# Design review: a nanobody against a DUF2267 domain-containing protein

The target is a DUF2267 domain-containing protein from Candidatus Nomurabacteria.

Target sequence: MRKNMKTIKENLVEMFELDKMPPEKAAETAERLGKLVFQAVLVRALPELSEKDFAEYEKIVGGQEGGEVIFKFLGEKVPDLEKIIAEEAESLRKELAGELTSV

Starting nanobody, numbered sequentially along the chain: QVQLQESGGGLVQAGGSLRLSCAVSGILVSDAIMYWYRQAPGKQRELVAIIAADGRKNYADSAKGRFTISRDNTKNTVYLQMDNLKPEDTAVYYCNAFDDGVSYWGQGTQVTVSS

Backbone model:
């Protein structure tokens, strides 16, 4: 179990102020934000994998493993994965702040 | 229920172009991570291009500058534009979707690039 996965979830809650909304809404929002960050991270990370490591990624995905297992694997193979995660979470926060201002 | 069907493959001379299509039913391409993979005989499958639900794209080094992934959400279809094709691009090209922890594969379309 990577310690960074728990820290990342805690950062999303603080970063997006999810503790300021009803618990049911907070849970739904956290899941949606996590999916968006996960996809953005994969777009940057997967092309860095060797053919051998990409084949292993496919096995992990096909096994219906959670995102924590996928991120643990990527962290072992992709340099600076944690930096990529932080950058994409911050990028999402800025994008949503702009949308909230326009609504 | 989910179906991915590739088309647009064929025989082309080196330097030529092809446009592959992946028609999807049963899921929305706008909600999934969509991929193009390829596999040449005797080789492992390799990533070619990826497009996330938010439209962000990336490519393997072998495809950068020559291939473009795109999608049309109203037709629920993903495309791969392949320009300046080389004999080493000869492979079966597969479309793949990853949605809600499940991976779905197409049947593949053959691309053959002659010298």
């Amino acid at each position: 179990m990577r310690k960074n996965m728990k820290t990342i979830k805690e950062n999303l809650v603080e970063m997006f102020e999810l503790d300021k909304m009803p618990p049911e809404k907070a849970a739904e929002t956290a899941e949606r934000l996590g999916k968006l960050v996960f996809q953005a991270v994969l777009v940057r990370a997967l092309p860095e994998l060797s053919e051998k490591d990409f084949a292993e990624y496919e096995k992990i995905v096909g096994g219906q493993e959670g995102g924590e297992v996928i991120f643990k694997f990527l962290g072992e193979k992709v340099p600076d994965l944690e930096k990529i995660i932080a950058e994409e979470a911050e990028s999402l926060r800025k994008e949503l702040a702009g949308e909230l201002t326009s609504v | 229920q989910v179906q991915l069907q590739e088309s647009g493959g064929g025989l082309v001379q080196a330097g030529g172009s092809l446009r592959l299509s992946c028609a999807v039913s049963g899921i929305l391409v706008s909600d999934a991570i969509m991929y193009w993979y390829r596999q040449a005989p005797g080789k492992q499958r390799e990533l070619v291009a990826i497009i996330a639900a938010d439209g962000r794209k990336n490519y393997a080094d072998s495809a950068k500058g020559r291939f473009t992934i795109s999608r049309d959400n109203t037709k629920n279809t993903v495309y791969l534009q392949m320009d300046n094709l080389k004999p080493e691009d000869t492979a079966v090209y597969y479309c793949n979707a990853f949605d809600d922890g499940v991976s779905y594969w197409g049947q593949g379309t053959q691309v053959t690039v002659s010298s």

Every structure and every effect on binding described here was computed by a structure prediction model; none was measured in a laboratory.

Trial 1. The mutations were I33H in CDR1, with A53H and N58Y in CDR2. In the binder, I33 had rested against target Q39 and L42, the backbone of A53 had hydrogen-bonded to target Q39, and the side chain of N58 had hydrogen-bonded to the backbone of target V43 while contacting V43 and P47. Computationally, the binder carrying I33H, A53H and N58Y bound much less favorably than the starting design, which remained the current lead. The model gave no trustworthy pose, so the new contacts are unknown. One possible reason is that tyrosine could not replace the small polar side chain of N58, but the three mutations cannot be separated.

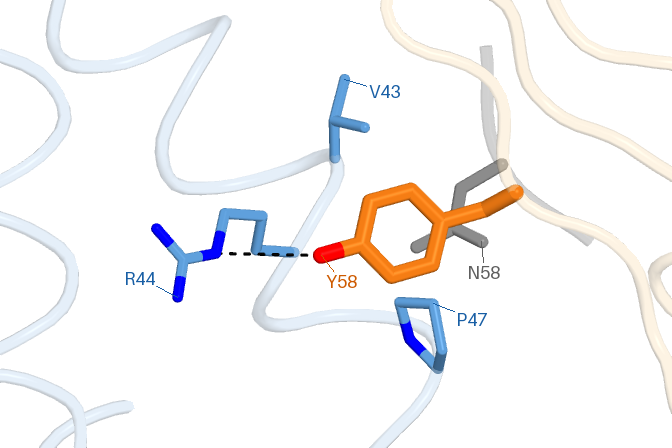
Close-up of N58Y, with the old side chain in gray, the new one in orange and target residues V43, R44 and P47 in blue. Each close-up shows one of several predicted models, with close polar atoms joined by dashes; the text counts only contacts that most of the models share.

Trial 2. Three mutations went into the current lead: I33L, R56I and N58R. Binder I33 and N58 had the contacts described above, while R56 in CDR2 lay against target V43 and formed a salt bridge with target E88. It would seem that I33L, R56I and N58R together leave affinity for the target lower, and the lead was kept. The predicted pose was again too uncertain to read contacts from. Isoleucine at 56 has no charge to offer E88, which may have contributed, though the result belongs to all three mutations.

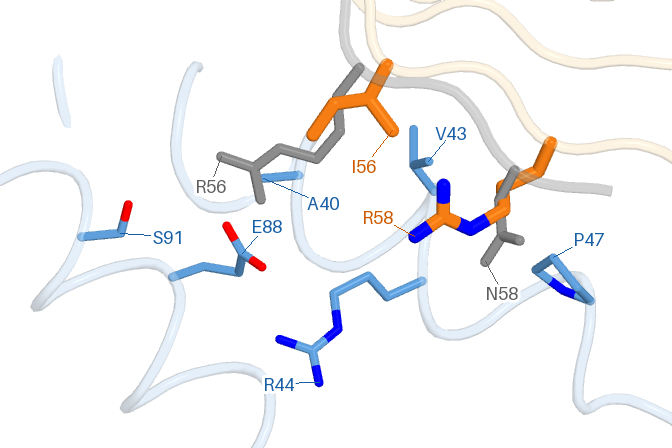
Close-up of R56I and N58R, with target residues A40, V43, R44, P47, E88 and S91.

Trial 3. A single mutation, I50L, was made in CDR2, where binder I50 sat against target V43. Following I50L, predicted binding to the target was greatly reduced, so the lead did not change. No reliable arrangement of L50 emerged. Isoleucine and leucine are both apolar and equal in size, so polarity cannot be the explanation; the difference in side-chain shape may matter here, but the known contacts do not show how.

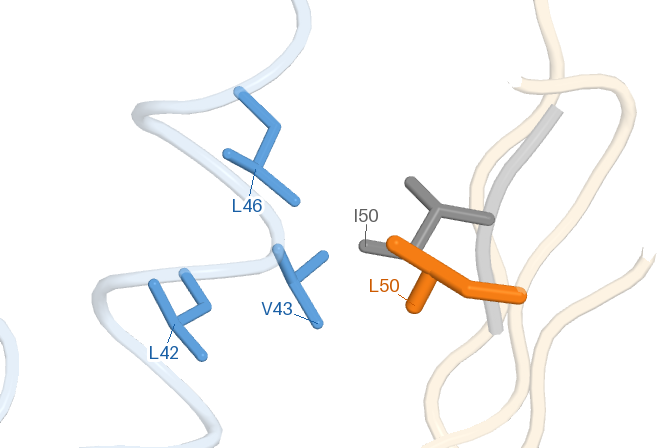
Close-up of I50L, with target residues L42, V43 and L46.

Trial 4. The mutations were Y35E in CDR1, I50F and Y59V in CDR2, and G101T in CDR3. Binder Y35 had lain against target L46 and hydrogen-bonded to target Y57, and I50 had covered V43. Y59 was only near target P47, and G101 only near target V61 and Q64. The modelled interaction between the target and the Y35E, I50F, Y59V and G101T variant suffers badly, and the lead stayed in place. The new contacts could not be resolved. A charged glutamate is a poor substitute for an aromatic ring beside L46, which is one plausible cause among four mutations.

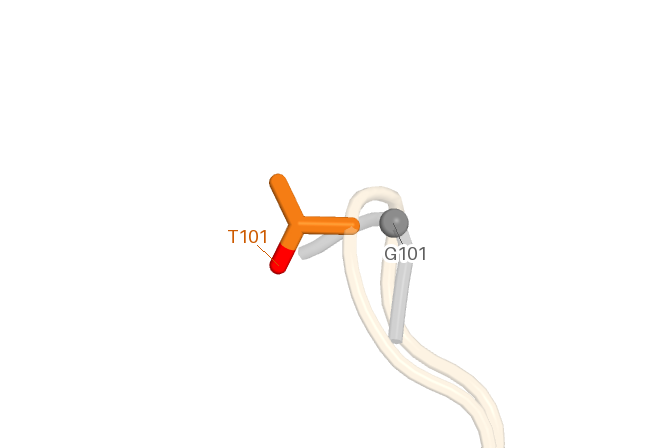
Close-up of G101T, with the variant laid onto the earlier design's pose and no target residue close enough to be drawn.

Trial 5. Positions 35, 50 and 59 changed again, this time as Y35K, I50V and Y59L, joined by K57D in CDR2. Binder K57 had made only a light contact with target V43; the other three had the contacts given in trial 4. When Y35K, I50V, K57D and Y59L are applied together, contact with the target should weaken, according to the prediction, so the lead was retained. The model did not settle on a dependable pose. Lysine, like glutamate, lacks the aromatic ring of Y35, a likely but unproven contributor.

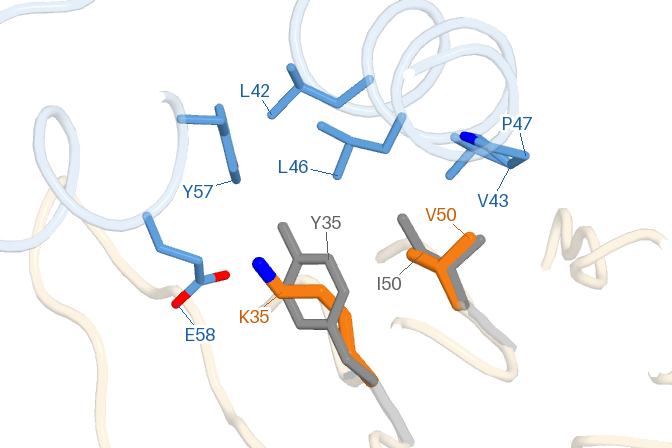
Close-up of Y35K and I50V, with target residues L42, V43, L46, P47, Y57 and E58.

Trial 6. The mutations were R56K, N58K and G101N. Binder R56 had paired with target E88 and touched V43, N58 had hydrogen-bonded to the V43 backbone, and G101 had sat loosely near V61 and Q64. Engineered into the current lead, R56K, N58K and G101N together greatly loosen predicted binding to the target, and the lead stood. The contacts of the new residues remained unclear. Since lysine keeps the positive charge at 56, loss of that charge cannot be the cause; replacing the neutral N58 with a longer, charged side chain may be part of it.

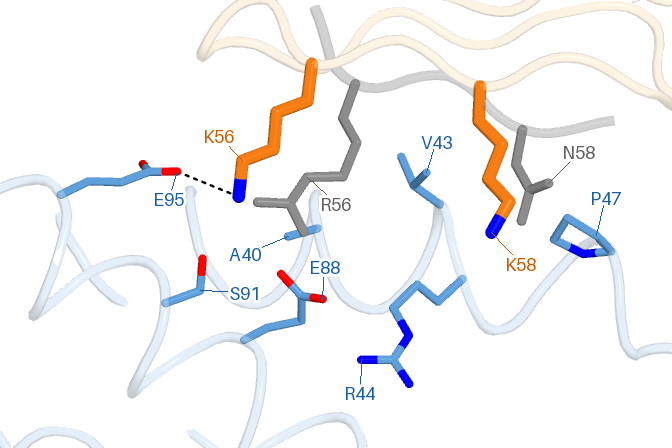
Close-up of R56K and N58K, with target residues A40, V43, R44, P47, E88, S91 and E95.

Trial 7. A53H was tested alone. Binder A53 had contributed a hydrogen bond from its backbone to target Q39. Computationally, the binder carrying A53H bound far less favorably than the current lead, which was kept. No pose could be trusted, so whether that hydrogen bond survived is unknown. The likely reason is size: histidine is much bulkier than alanine at a position that sits close to the target.

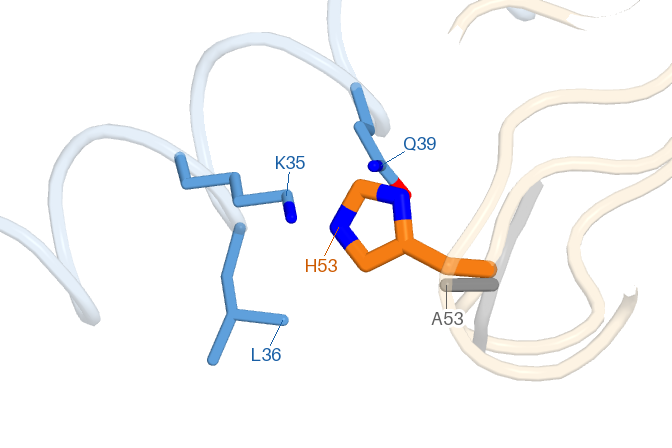
Close-up of A53H, with the variant laid onto the earlier design's pose and target residues K35, L36 and Q39.

Trial 8. The mutations were A32L in CDR1, A53L in CDR2, and D99E and D100F in CDR3. Binder A32 had lightly touched target Q39, A53 had bonded to Q39 through its backbone, and D99 and D100 had each formed a salt bridge with target K35. It would seem that A32L, A53L, D99E and D100F together leave predicted affinity much lower, so the lead was unchanged. The model left the new contacts undefined. D99E preserves a negative charge, but D100F removes one facing K35, and this could account for part of the loss.

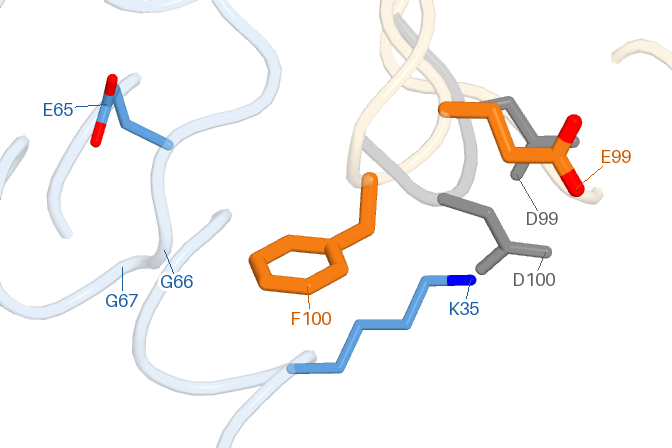
Close-up of D99E and D100F, with the variant laid onto the earlier design's pose and target residues K35, E65, G66 and G67.

Trial 9. R56Y was tested alone, replacing the binder arginine that touched target V43 and formed the salt bridge with E88. Following R56Y, predicted binding to the target was greatly reduced, and the lead was not replaced. The variant's contacts could not be assigned with confidence. Tyrosine is neutral, so the loss of the charge pairing with E88 is a reasonable explanation.

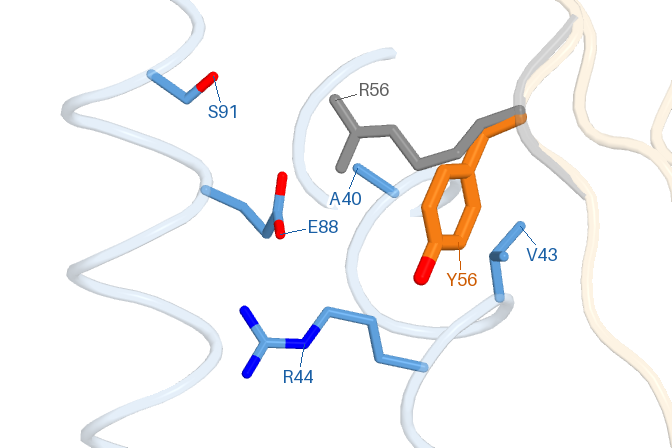
Close-up of R56Y, with the variant laid onto the earlier design's pose and target residues A40, V43, R44, E88 and S91.

Trial 10. The mutations were D31N in CDR1, A52S in CDR2 and G101D in CDR3. All three binder residues had made only slight contact: D31 with target K35 and Q39, A52 with Q39 and V43, and G101 with V61 and Q64. The predicted interaction between the target and the D31N, A52S and G101D variant benefits, and this variant became the current lead. D101 now lay against target G66, N31 kept a light contact with Q39, S52 kept its neighbors, and R56 also reached target A40. Aspartate offers a side chain where glycine has none, which may have helped, but the gain belongs to the set.

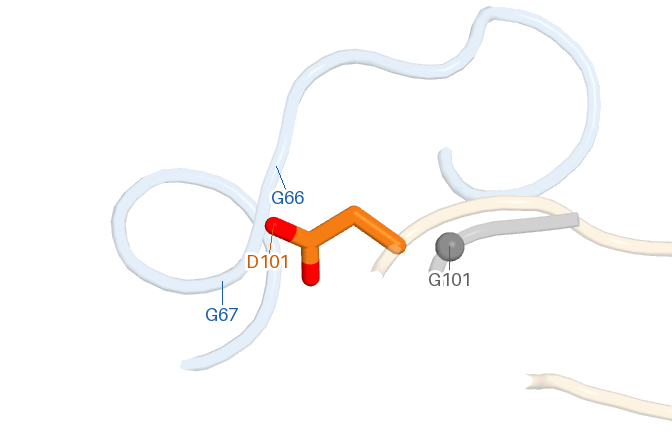
Close-up of G101D, with target residues G66 and G67.

Trial 11. I33L was made alone in the new lead, at the CDR1 position that rested against target Q39 and L42. When I33L is applied, contact with the target should strengthen considerably, by the model's estimate, and the variant became the current lead. L33 met the same two target residues. Elsewhere, the N31 backbone gained a hydrogen bond to target Q39, R45 reached F54 and F98 reached L42, while W105 lost its contact with E58. The direct contacts of residue 33 do not explain so large a gain; the changes around it may.

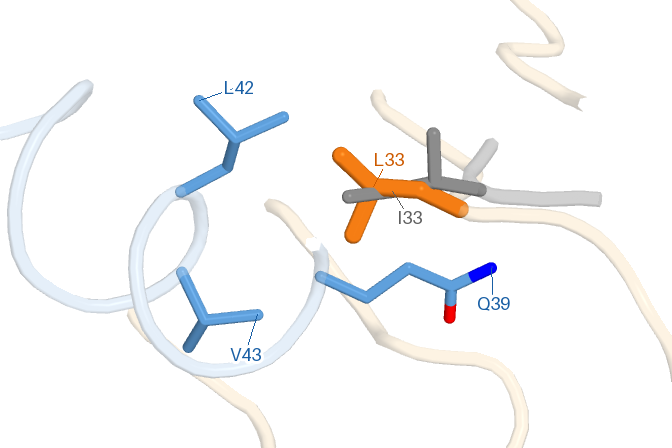
Close-up of I33L, with target residues Q39, L42 and V43.

Trial 12. The mutations were A53S, F98Y and D101E. In the lead, the A53 backbone bonded to target Q39, F98 in CDR3 sat among target F38, L42, V61 and I70, and D101 touched G66 and hydrogen-bonded through its side chain to the G67 backbone. Engineered into the current lead, A53S, F98Y and D101E together roughly preserve predicted binding to the target, so the lead was kept. S53 added a second hydrogen bond to Q39, and W105 regained E58 and met V61. Y98, however, lost L42 and I70, and E101 made only light contacts. These gains and losses may have offset one another.

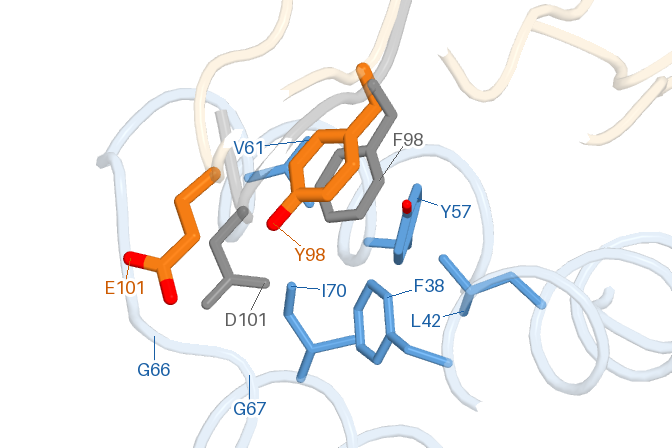
Close-up of F98Y and D101E, with target residues F38, L42, Y57, V61, G66, G67 and I70.

Trial 13. S52V was tested alone, at a CDR2 position where the binder serine lightly touched target Q39 and V43. Computationally, the binder carrying S52V bound far less favorably than the current lead, which stayed. V52 actually made fuller contact with both residues, and W105 gained a hydrogen bond to target E58. But binder R56 lost its contact with V43 and its salt bridge with E95, so a bulkier, apolar residue at 52 may have cost more nearby than it gained.

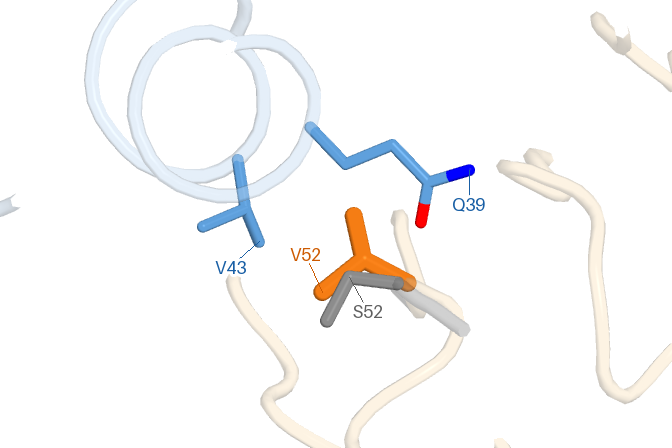
Close-up of S52V, with target residues Q39 and V43.

Trial 14. The mutations were Y59G in CDR2 and D99T, D101E and S103H in CDR3. Binder Y59 was only near target P47, D99 held a salt bridge with K35, D101 contacted G66 and G67, and S103 lay against V61. It would seem that Y59G, D99T, D101E and S103H together leave predicted affinity lower, and the lead was retained. H103 gained contact and a hydrogen bond with target Y57, but T99 and E101 held no stable contact, and N31 lost its backbone hydrogen bonds to K35 and Q39. Threonine cannot supply the charge that D99 offered K35, a probable part of the loss.

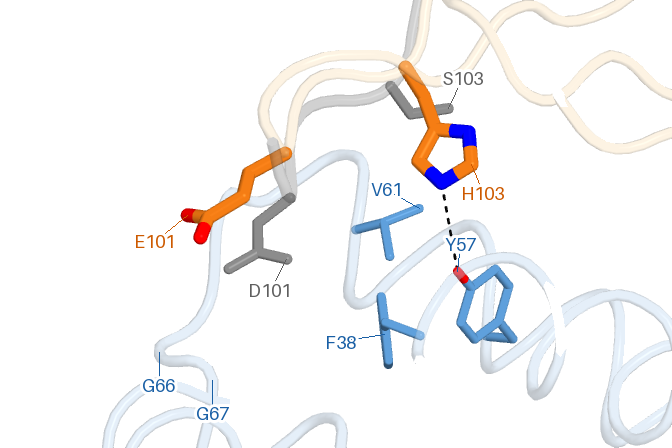
Close-up of D101E and S103H, with target residues F38, Y57, V61, G66 and G67.

Trial 15. D54R was tested alone in CDR2, where binder D54 sat near target E95, two negative charges facing each other. Following D54R, predicted binding to the target was essentially unaltered, and the lead was kept. R54 formed a salt bridge with E95 and touched L36 and L92, but R56 gave up its own salt bridge with E95 and its contacts with A40 and V43. One arginine seems to have taken over part of the other's role.

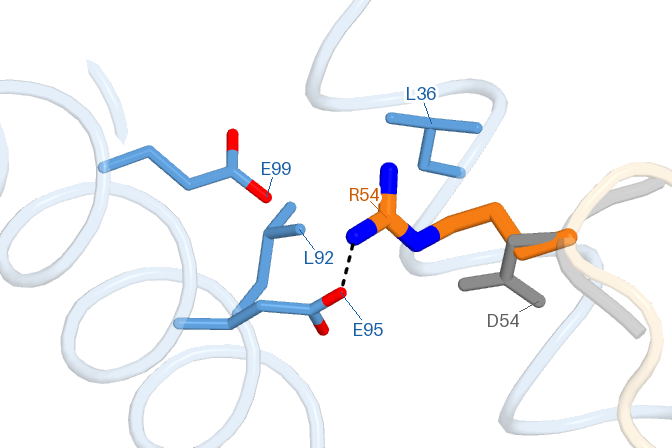
Close-up of D54R, with target residues L36, L92, E95 and E99.

Trial 16. D54R returned alongside R56Q, K57F and S103A. In the lead, binder D54 faced target E95, R56 touched A40 and V43 and paired with E88 and E95, K57 was only near V43, and S103 lay against V61. The predicted interaction between the target and the D54R, R56Q, K57F and S103A variant benefits, and it became the current lead. R54 paired with E95 and touched L36, Q56 hydrogen-bonded to E88 and kept A40, and A103 kept V61. W105 also hydrogen-bonded to E58, although N31 and D101 each lost a hydrogen bond. With R54 paired to E95, a neutral residue at 56 may suffice, but the gain belongs to the combination.

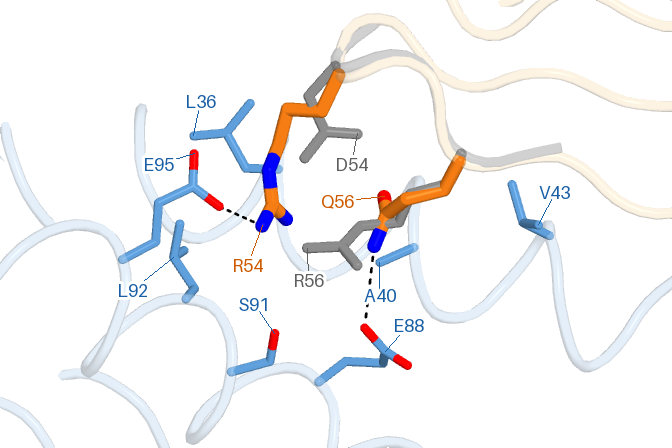
Close-up of D54R and R56Q, with target residues L36, A40, V43, E88, S91, L92 and E95.

The variant from trial 16 was the best design overall, predicted to bind far better than the starting nanobody.

Final sequence: QVQLQESGGGLVQAGGSLRLSCAVSGILVSNALMYWYRQAPGKQRELVAIISARGQFNYADSAKGRFTISRDNTKNTVYLQMDNLKPEDTAVYYCNAFDDDVAYWGQGTQVTVSS

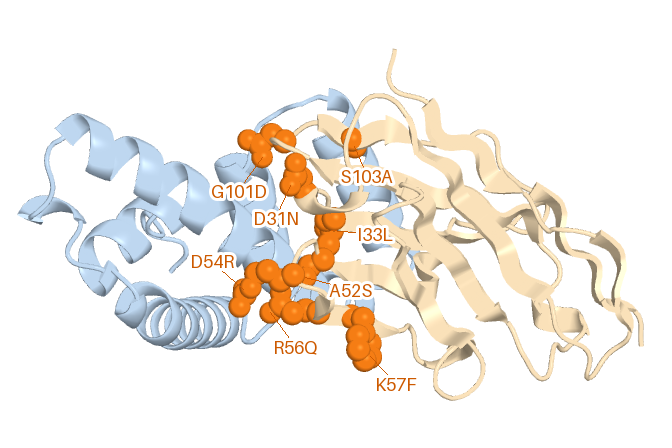
The whole final complex, with the target in pale blue, the binder in pale orange and the side chains that differ from the start shown as orange spheres.

What this target wants from a binder, as far as the predictions go, is an apolar center with charges matched around it. Binder position 33 favored leucine against target Q39 and L42, and position 50 favored isoleucine near V43 and L46: even leucine alone was costly there. Phenylalanine at 98 filled the pocket of F38, L42, V61 and I70, though tyrosine was tolerated in company. Position 35 probably needs its aromatic ring, since both sets that replaced it with a charge did worse.

Around that center, the predictions favored acidic residues at 99 and 100 near target K35, and arginine at 54 near E95. Position 56 depended on its surroundings: tyrosine was harmful when D54 was present, while glutamine worked beside R54. Asparagine at 58 was best left alone, as every set that changed it lost ground. Position 53 favored a small residue and 52 a small polar one; histidine at 53 and valine at 52 were each harmful alone. The main things to avoid are bulk at 52 and 53, and negative charge facing the target's own acidic residues.